Side-chain substitutions at a nanobody interface with a phage protein

The starting design is a nanobody that sits against a phage protein from bacteria, with CDR3 lying along the target's helices and CDR2 against its loops. All structures and binding outcomes here come from a model rather than from measurement.

Target sequence: MNRRLLLYKKFIDGLIKYRESIEVKWVRSNRYPDTKENKKINILLNSLTYEQKEIIAEMLQKARIDGIHDTLAYMDEMSDLKSFTLSQYGKIYPMNIFESMHFDFICRYEGDSWPDE

Starting nanobody: QVQLVESGGGVVQAGGSLRLSCAASGSISSINMLAWYRQAPGNVRRLVAAIFNRSGRTNYEDSVRGRFTISRDNAENTVSLQMNSLKPEDTAIYYCNVKNTGFRLSEYWNSWGQGTQVTVSS

Co-folded model of the target and the binder:
Amino acid sequence: MNRRLLLYKKFIDGLIKYRESIEVKWVRSNRYPDTKENKKINILLNSLTYEQKEIIAEMLQKARIDGIHDTLAYMDEMSDLKSFTLSQYGKIYPMNIFESMHFDFICRYEGDSWPDE
Amino acid sequence: QVQLVESGGGVVQAGGSLRLSCAASGSISSINMLAWYRQAPGNVRRLVAAIFNRSGRTNYEDSVRGRFTISRDNAENTVSLQMNSLKPEDTAIYYCNVKNTGFRLSEYWNSWGQGTQVTVSS
Repeated sequence: MNRRLLLYKKFIDGLIKYRESIEVKWVRSNRYPDTKENKKINILLNSLTYEQKEIIAEMLQKARIDGIHDTLAYMDEMSDLKSFTLSQYGKIYPMNIFESMHFDFICRYEGDSWPDE
Repeated sequence: QVQLVESGGGVVQAGGSLRLSCAASGSISSINMLAWYRQAPGNVRRLVAAIFNRSGRTNYEDSVRGRFTISRDNAENTVSLQMNSLKPEDTAIYYCNVKNTGFRLSEYWNSWGQGTQVTVSS
């Protein structure tokens, strides 16, 4: 249990490292990569105020977190129903030790410490 | 979503005790997490204590472990924090918090009380 639990915590905390969207940085810097596909985006960004770009950046950041959360919630649902498991190095994650992957992720994203074992 | 109201804050001498109470406007029996946070001047709000519904586990900040006890009363829809052996470092605004979720983040909700001041004098 302790090795499996350590791997689980590292998995959730690893997802926290991916919380930032690169598009948020591009919106704030007024510069998506100069490609044909991004031309309309860069034209729009050049026409927006700082406040408008901050709003878009916040929407993109929220969409990123929603995507991670809902993916984990889907995996939690599949695990609760049946024979879906996640494992690393042959160690199955102990999915029911705390609340759930999607809830644990949000708590960690918000800065809460891991619960006592 | 429930509304939360804290009570029990105040001024106390070091070594003393206080009991904070948090009344919820509705049932707390199935809520994922019941918690107390605190915020000292110039600092971020930090988790002090939590009860996790699914596991039944509690979590305490290291500096309060053994001195503070979080508890719940599902019949009265209250969350309490018993604070013993208080230190000047415990001076902060204390906030009651509950967090709940479903399978979509749109079903996640996070409710905060308005806070109650605890001041520990030496």

Numbering is sequential along each chain, not by an antibody scheme. The binder's Arg54 and Arg57 hydrogen-bond to the target loop spanning Asn96 to Glu99, while its Lys99 forms salt bridges with target Glu110 and Asp112. Each step is compared with the parent sequence, the best design so far.

The first step is L105Y, in CDR3, where leucine rests against target Ile65, Asp66, His69 and Ile106. Computed binding goes up sharply, and this variant becomes the parent sequence. Tyrosine preserves those contacts and the backbone hydrogen bonds to target His69 and Asp70, and also reaches target Lys62. The larger ring probably covers this partly hydrophobic helical surface more fully.

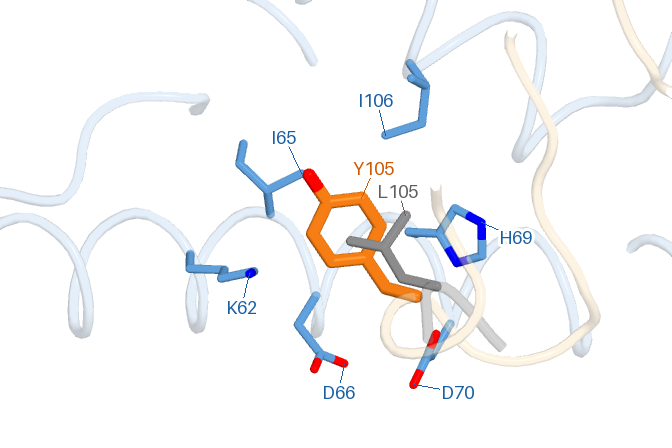
L105Y beside target Lys62, Ile65, Asp66, His69, Asp70 and Ile106, with the old side chain gray, the new one orange and the target blue. Here and below, any dashes link polar atoms that lie close in one sampled model; the description keeps to bonds found in a majority of the models.

N32P+M33A+Y105L restores that leucine and alters CDR1, where Asn32 hydrogen-bonds to target Glu99 and, like Met33, touches target Phe103. The combination is predicted to weaken binding greatly and is dropped. No reliable pose emerges, so blame cannot be apportioned, although proline may strain CDR1 and alanine offers less packing surface.

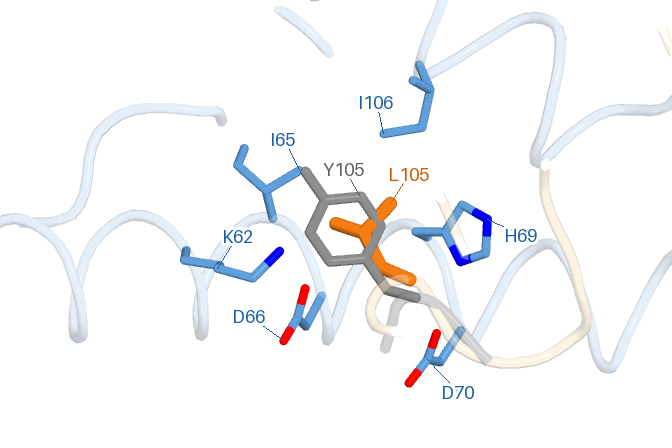
Y105L near target Lys62, Ile65, His69 and Ile106.

In T101E+N110K, both in CDR3, the outgoing threonine hydrogen-bonds to target His69 and contacts target Phe103, while the asparagine only grazes target Glu110. The modelled interaction gets stronger, and both substitutions join the parent sequence. Glu101 hydrogen-bonds to target His69 and His102, and Lys110 forms a salt bridge with target Glu110. Either could explain the gain.

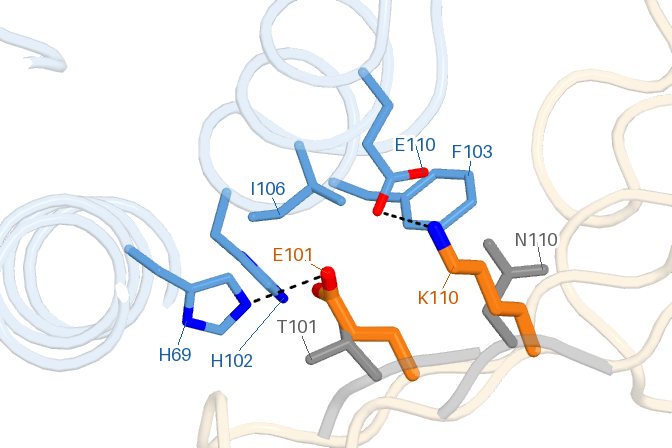
T101E+N110K with target His69, His102, Phe103 and Glu110.

E101Y+F103H+Y105P replaces that glutamate, the Tyr105 ring and the binder's own Phe103, which lies against target Ala73, Tyr74 and Glu77. It is expected to reduce affinity substantially and is not kept. Tyr101 shifts toward target Glu99, His103 makes only faint contact, and Pro105 loses both target isoleucines and the backbone hydrogen bonds. CDR3 appears to loosen its hold on the helices.

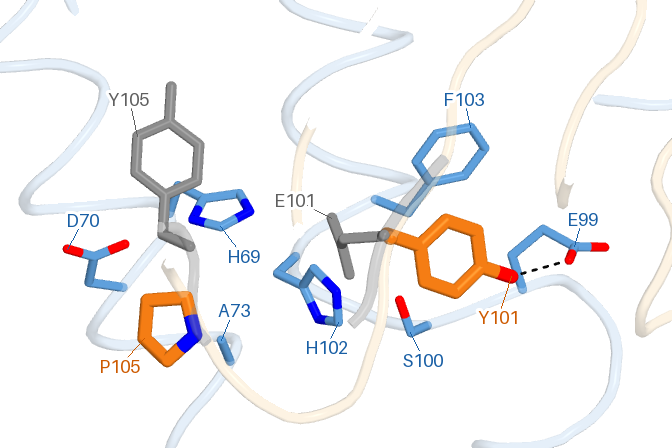
Y105P and E101Y near target His69, Asp70, Glu99 and His102, with the parent binder overlaid on the new pose.

F52H+F103L changes the same CDR3 phenylalanine along with Phe52 in CDR2, which touches target Glu99, Phe103 and Pro115. Computed binding goes down, so the parent sequence stands. His52 retains target Glu99 and Pro115, but Leu103 hardly meets the helix, suggesting that leucine lacks the reach of the ring.

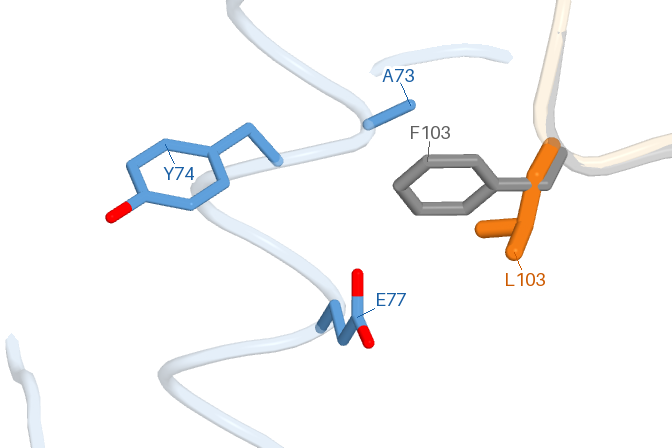
F103L beside target Ala73, Tyr74 and Glu77.

Next comes N53D+Y108F. Asn53 in CDR2 only brushes target Glu99, whereas Tyr108 in CDR3 leans on target Ile106 and Glu110 and hydrogen-bonds to the latter. The pair is predicted to diminish binding and is set aside. Asp53 remains peripheral, while Phe108 contacts target Phe103 and Ile106 but cannot form the hydrogen bond. The missing hydroxyl is the likelier cause.

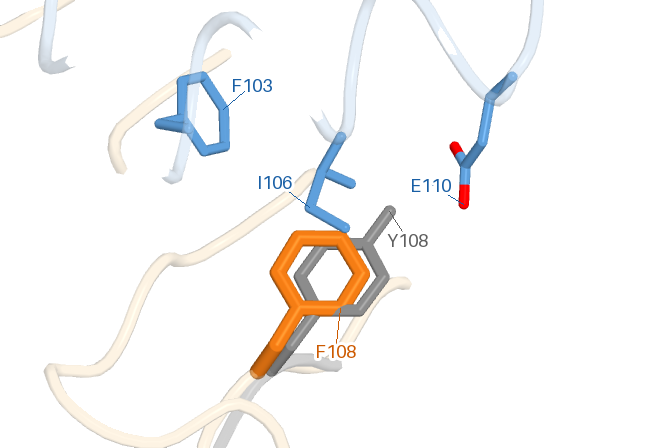
Y108F with target Phe103, Ile106 and Glu110.

E101R reverses the charge of the residue that hydrogen-bonds to target His69 and His102. Computed binding is essentially unchanged, and the parent sequence keeps glutamate. Arginine bonds instead to target Ser100 and the Glu99 backbone, still touching target Phe103. The position seems able to use alternative polar partners.

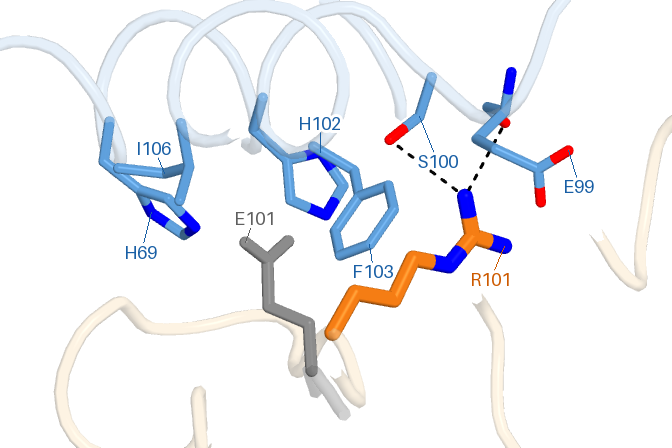
E101R among target His69, Glu99, Ser100, His102 and Phe103.

R57Y+Y108F again removes the Tyr108 hydroxyl and also replaces Arg57 in CDR2, which hydrogen-bonds to the backbone of target Ile97 and Glu117 and lies against target Phe98. The modelled interaction gets much weaker, and the variant is discarded. Tyr57 touches target Phe98, Asp116 and Glu117 without those bonds, and Phe108 again loses target Glu110. Arginine probably ties the two target loops together in a way that a ring cannot.

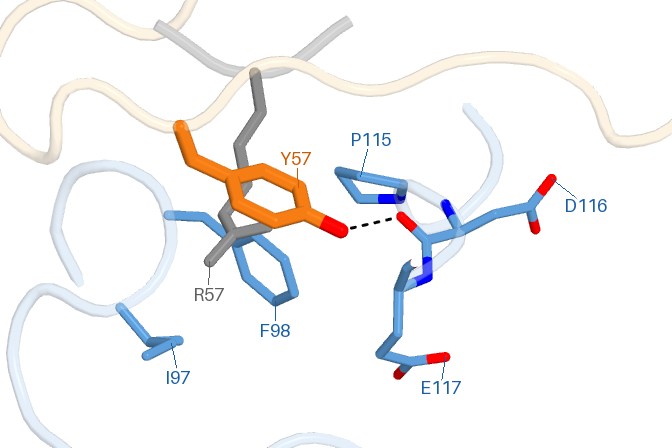
R57Y near target Ile97, Phe98, Asp116 and Glu117.

Y108G removes the entire side chain that meets target Ile106 and Glu110. This is predicted to weaken binding markedly, and tyrosine stays. Gly108 has no lasting contact, while the binder's Phe103 loses target Ala73 and Glu77 and its Tyr105 loses target Asp66. The ring may therefore support the rest of CDR3 besides making its own contacts.

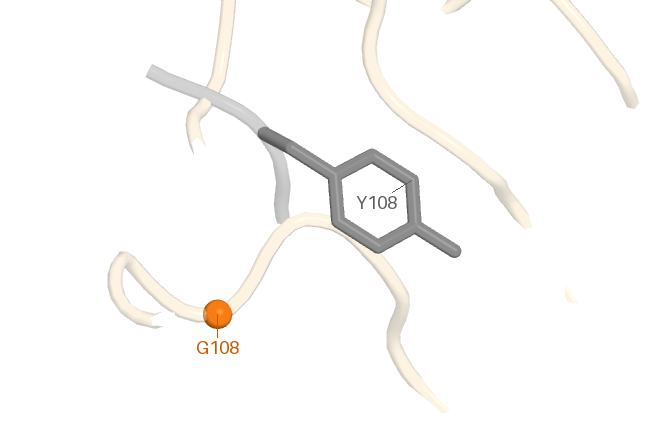
Y108G, with the parent binder overlaid on the new pose and no target residues drawn.

F103R+Y105N+Y108H puts polar residues in place of the CDR3 rings that cover target Ala73, Ile65 and Ile106. Computed binding goes down steeply, and none is retained. The model finds no dependable pose. Polar side chains plausibly suit these nonpolar patches poorly, but their separate effects are unknown.

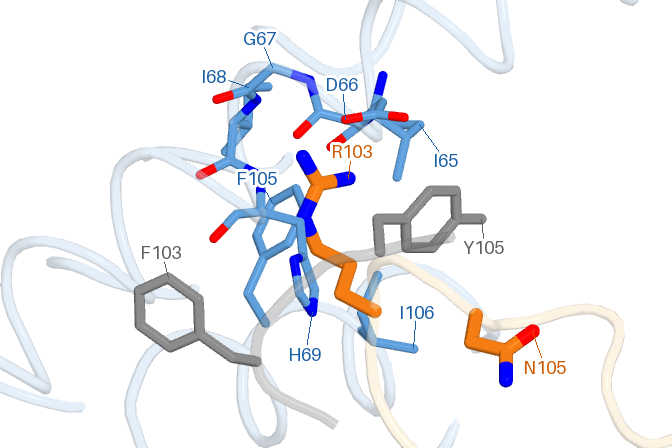
Y105N and F103R near target Ile65, Asp66, His69 and Ile106, with the variant overlaid on the parent's pose.

R57K+G102T+Y108D alters the arginine bridging target Ile97 and Glu117, a CDR3 glycine that skims target His69 and His102, and the tyrosine bonded to target Glu110. It is expected to reduce affinity greatly and is rejected. The pose is uncertain, leaving only general chemistry as a guide: lysine lacks arginine's broad hydrogen-bonding group, threonine may crowd the loop, and aspartate could repel target Glu110.

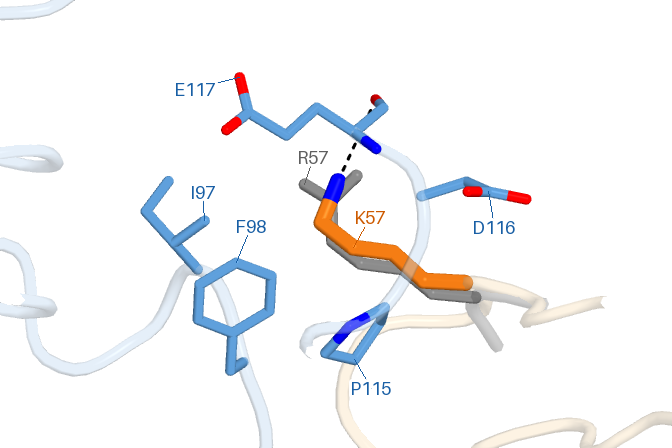
R57K with target Ile97, Phe98, Asp116 and Glu117.

R54G+S55E+Y105F takes the hydroxyl from Tyr105, on the target's Ile65 patch, and changes CDR2, where Arg54 and Ser55 hydrogen-bond to target Glu99 and touch target Asn96 and Phe98, respectively. The modelled interaction gets far weaker, leaving the parent sequence in place. Phe105 reproduces the tyrosine's contacts, but Gly54 and Glu55 both disengage. The loss probably arises in CDR2, which gives up a positive charge and gains a negative one beside an acidic loop.

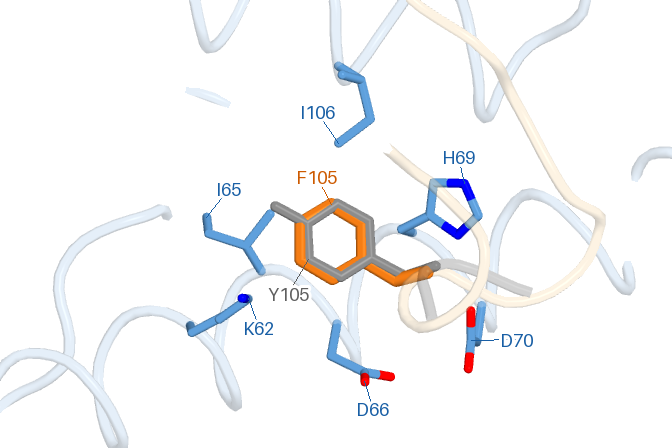
Y105F beside target Lys62, Ile65, His69 and Ile106.

N53D is then made alone, at the position that brushes target Glu99. Computed binding stays about level, and the substitution is not adopted. Aspartate is just as marginal a contact as asparagine. By inference, Y108F caused the earlier decline of N53D+Y108F.

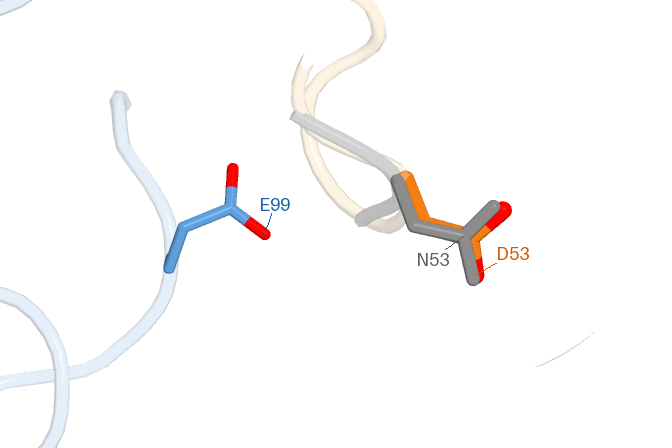
N53D next to target Glu99.

F52H+N59R+E101Q replaces the ring on target Pro115, the glutamate bonded to the target histidines, and Asn59 in CDR2, which hydrogen-bonds to target Ser113 and the Trp114 backbone. The modelled interaction holds roughly steady, and the parent sequence is retained. Arg59 trades its hydrogen bonds for a salt bridge with target Asp116, Gln101 bonds to target Ser100, and His52 keeps target Glu99 and Pro115. Unless gains mask a loss, histidine is tolerated here, which points to F103L as the liability in F52H+F103L.

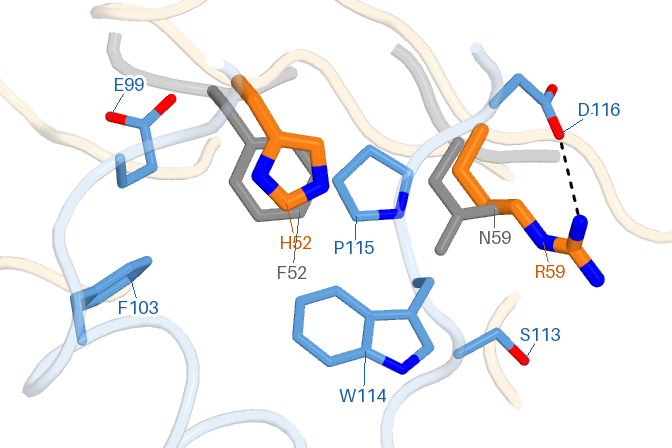
N59R and F52H with target Glu99, Ser113, Pro115 and Asp116.

N53S+Y105L pairs another change at the edge of target Glu99 with a return to leucine on the target's Ile65 and Ile106 surface. It is predicted to diminish binding and is not carried forward. Ser53 stays marginal, and Leu105 keeps the backbone hydrogen bonds but covers much the same residues as the ring did. The contacts explain little, though the first step implicates the smaller side chain.

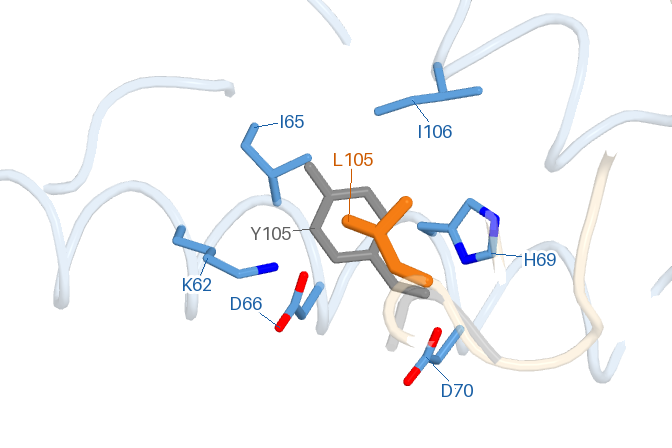
Y105L against target Ile65, Asp66, His69 and Ile106.

R57L+G102N replaces the arginine bonded to target Ile97 and Glu117 and the glycine near target His69 and His102. Computed binding goes down heavily, and the variant is abandoned. No trustworthy pose is obtained. Leucine cannot supply arginine's hydrogen bonds, and the loop may need glycine's flexibility, but the two effects cannot be separated.

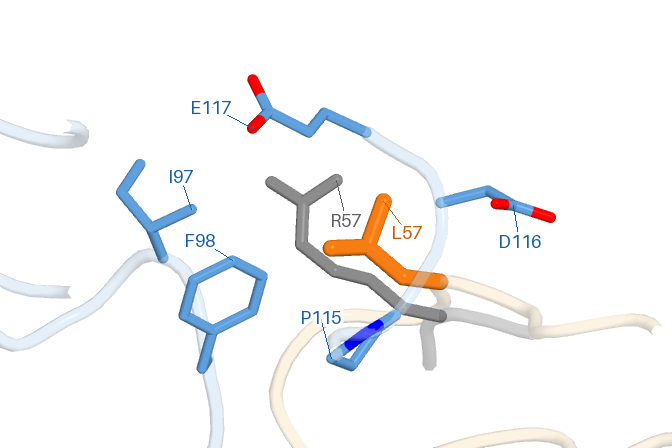
R57L near target Ile97, Phe98, Asp116 and Glu117.

N32S+F52Y+R104K touches all three CDRs. Asn32 contacts target Phe103, Phe52 lies against target Glu99, Phe103 and Pro115, and Arg104 forms a salt bridge with target Asp70. The set is predicted to boost binding and becomes the parent sequence. Ser32 keeps its contact, Tyr52 retains target Glu99 and Pro115, and Lys104 loses the salt bridge. Elsewhere, the binder's Leu47 meets target Asp112 and its Arg57 bonds to the target Asp116 backbone. These shifts do not clearly explain the gain, and no single substitution can be credited.

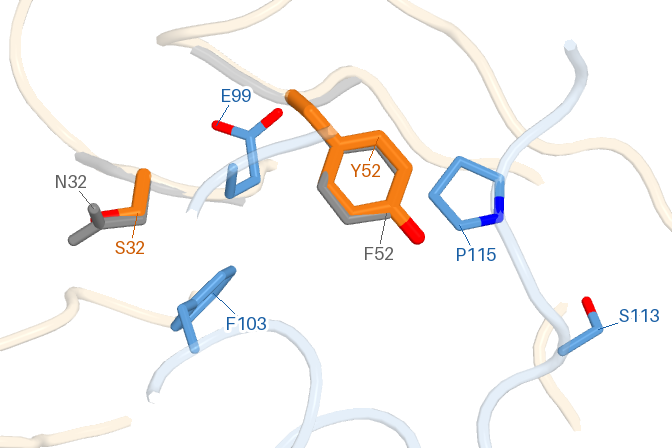
F52Y and N32S with target Glu99, Phe103, Ser113 and Pro115.

Y52G removes the ring lying between target Glu99 and Pro115. It is expected to reduce affinity severely, so tyrosine remains. The model no longer places the binder with confidence. Since phenylalanine, tyrosine and histidine all maintain those contacts, a ring probably helps seat CDR2 between the target loops.

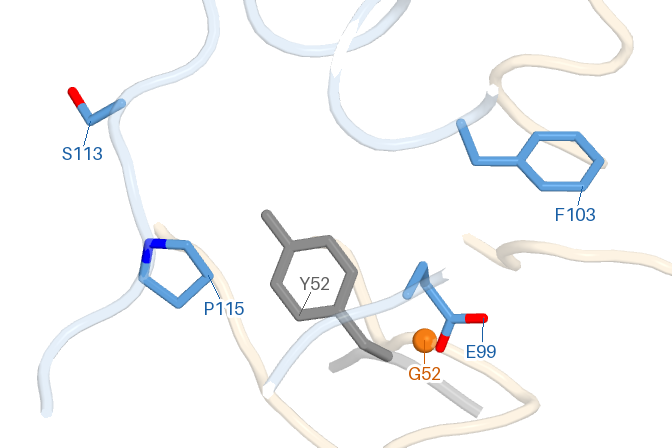
Y52G among target Glu99, Phe103, Ser113 and Pro115.

The best design overall is thus N32S+F52Y+T101E+R104K+L105Y+N110K. It is predicted to bind far more strongly than the starting nanobody, and its interface is modelled with confidence.

Final nanobody: QVQLVESGGGVVQAGGSLRLSCAASGSISSISMLAWYRQAPGNVRRLVAAIYNRSGRTNYEDSVRGRFTISRDNAENTVSLQMNSLKPEDTAIYYCNVKNEGFKYSEYWKSWGQGTQVTVSS

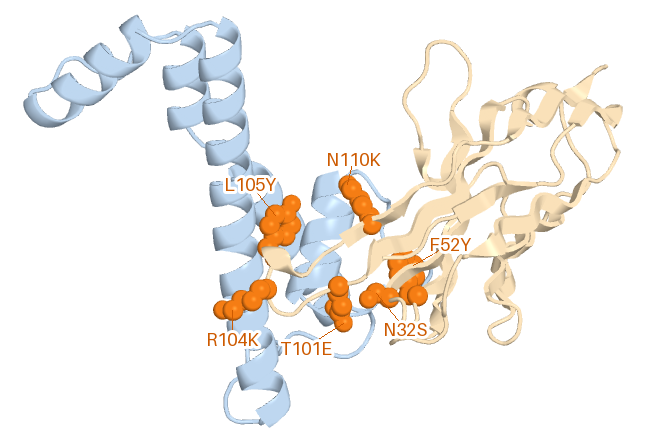
The final complex, with the target pale blue, the binder pale orange and side chains that differ from the start as orange spheres.

Against this target, the predictions favor aromatic CDR3 side chains on the helices: tyrosine at binder position 105 over target Ile65 and Ile106, phenylalanine at 103 against target Ala73 and Glu77, and tyrosine at 108, whose hydroxyl reaches target Glu110. On the loops, they favor a ring at binder position 52 and retention of Arg54, Ser55 and Arg57, which hydrogen-bond around target Ile97 to Glu99 and Glu117, although these three were changed only in combinations. The binder's Lys99 and Lys110 complement the acidic patch at target Glu110 and Asp112.

Binder position 101 accepts long polar residues of either charge, position 53 appears permissive, and the salt bridge from 104 seems dispensable. The predictions argue against glycine at 52 or 108 and against smaller or more polar replacements for the CDR3 rings. Less directly, they disfavor replacing Gly102, losing the CDR2 arginines, or placing acidic residues at 55 or 108, next to the target's own carboxylates.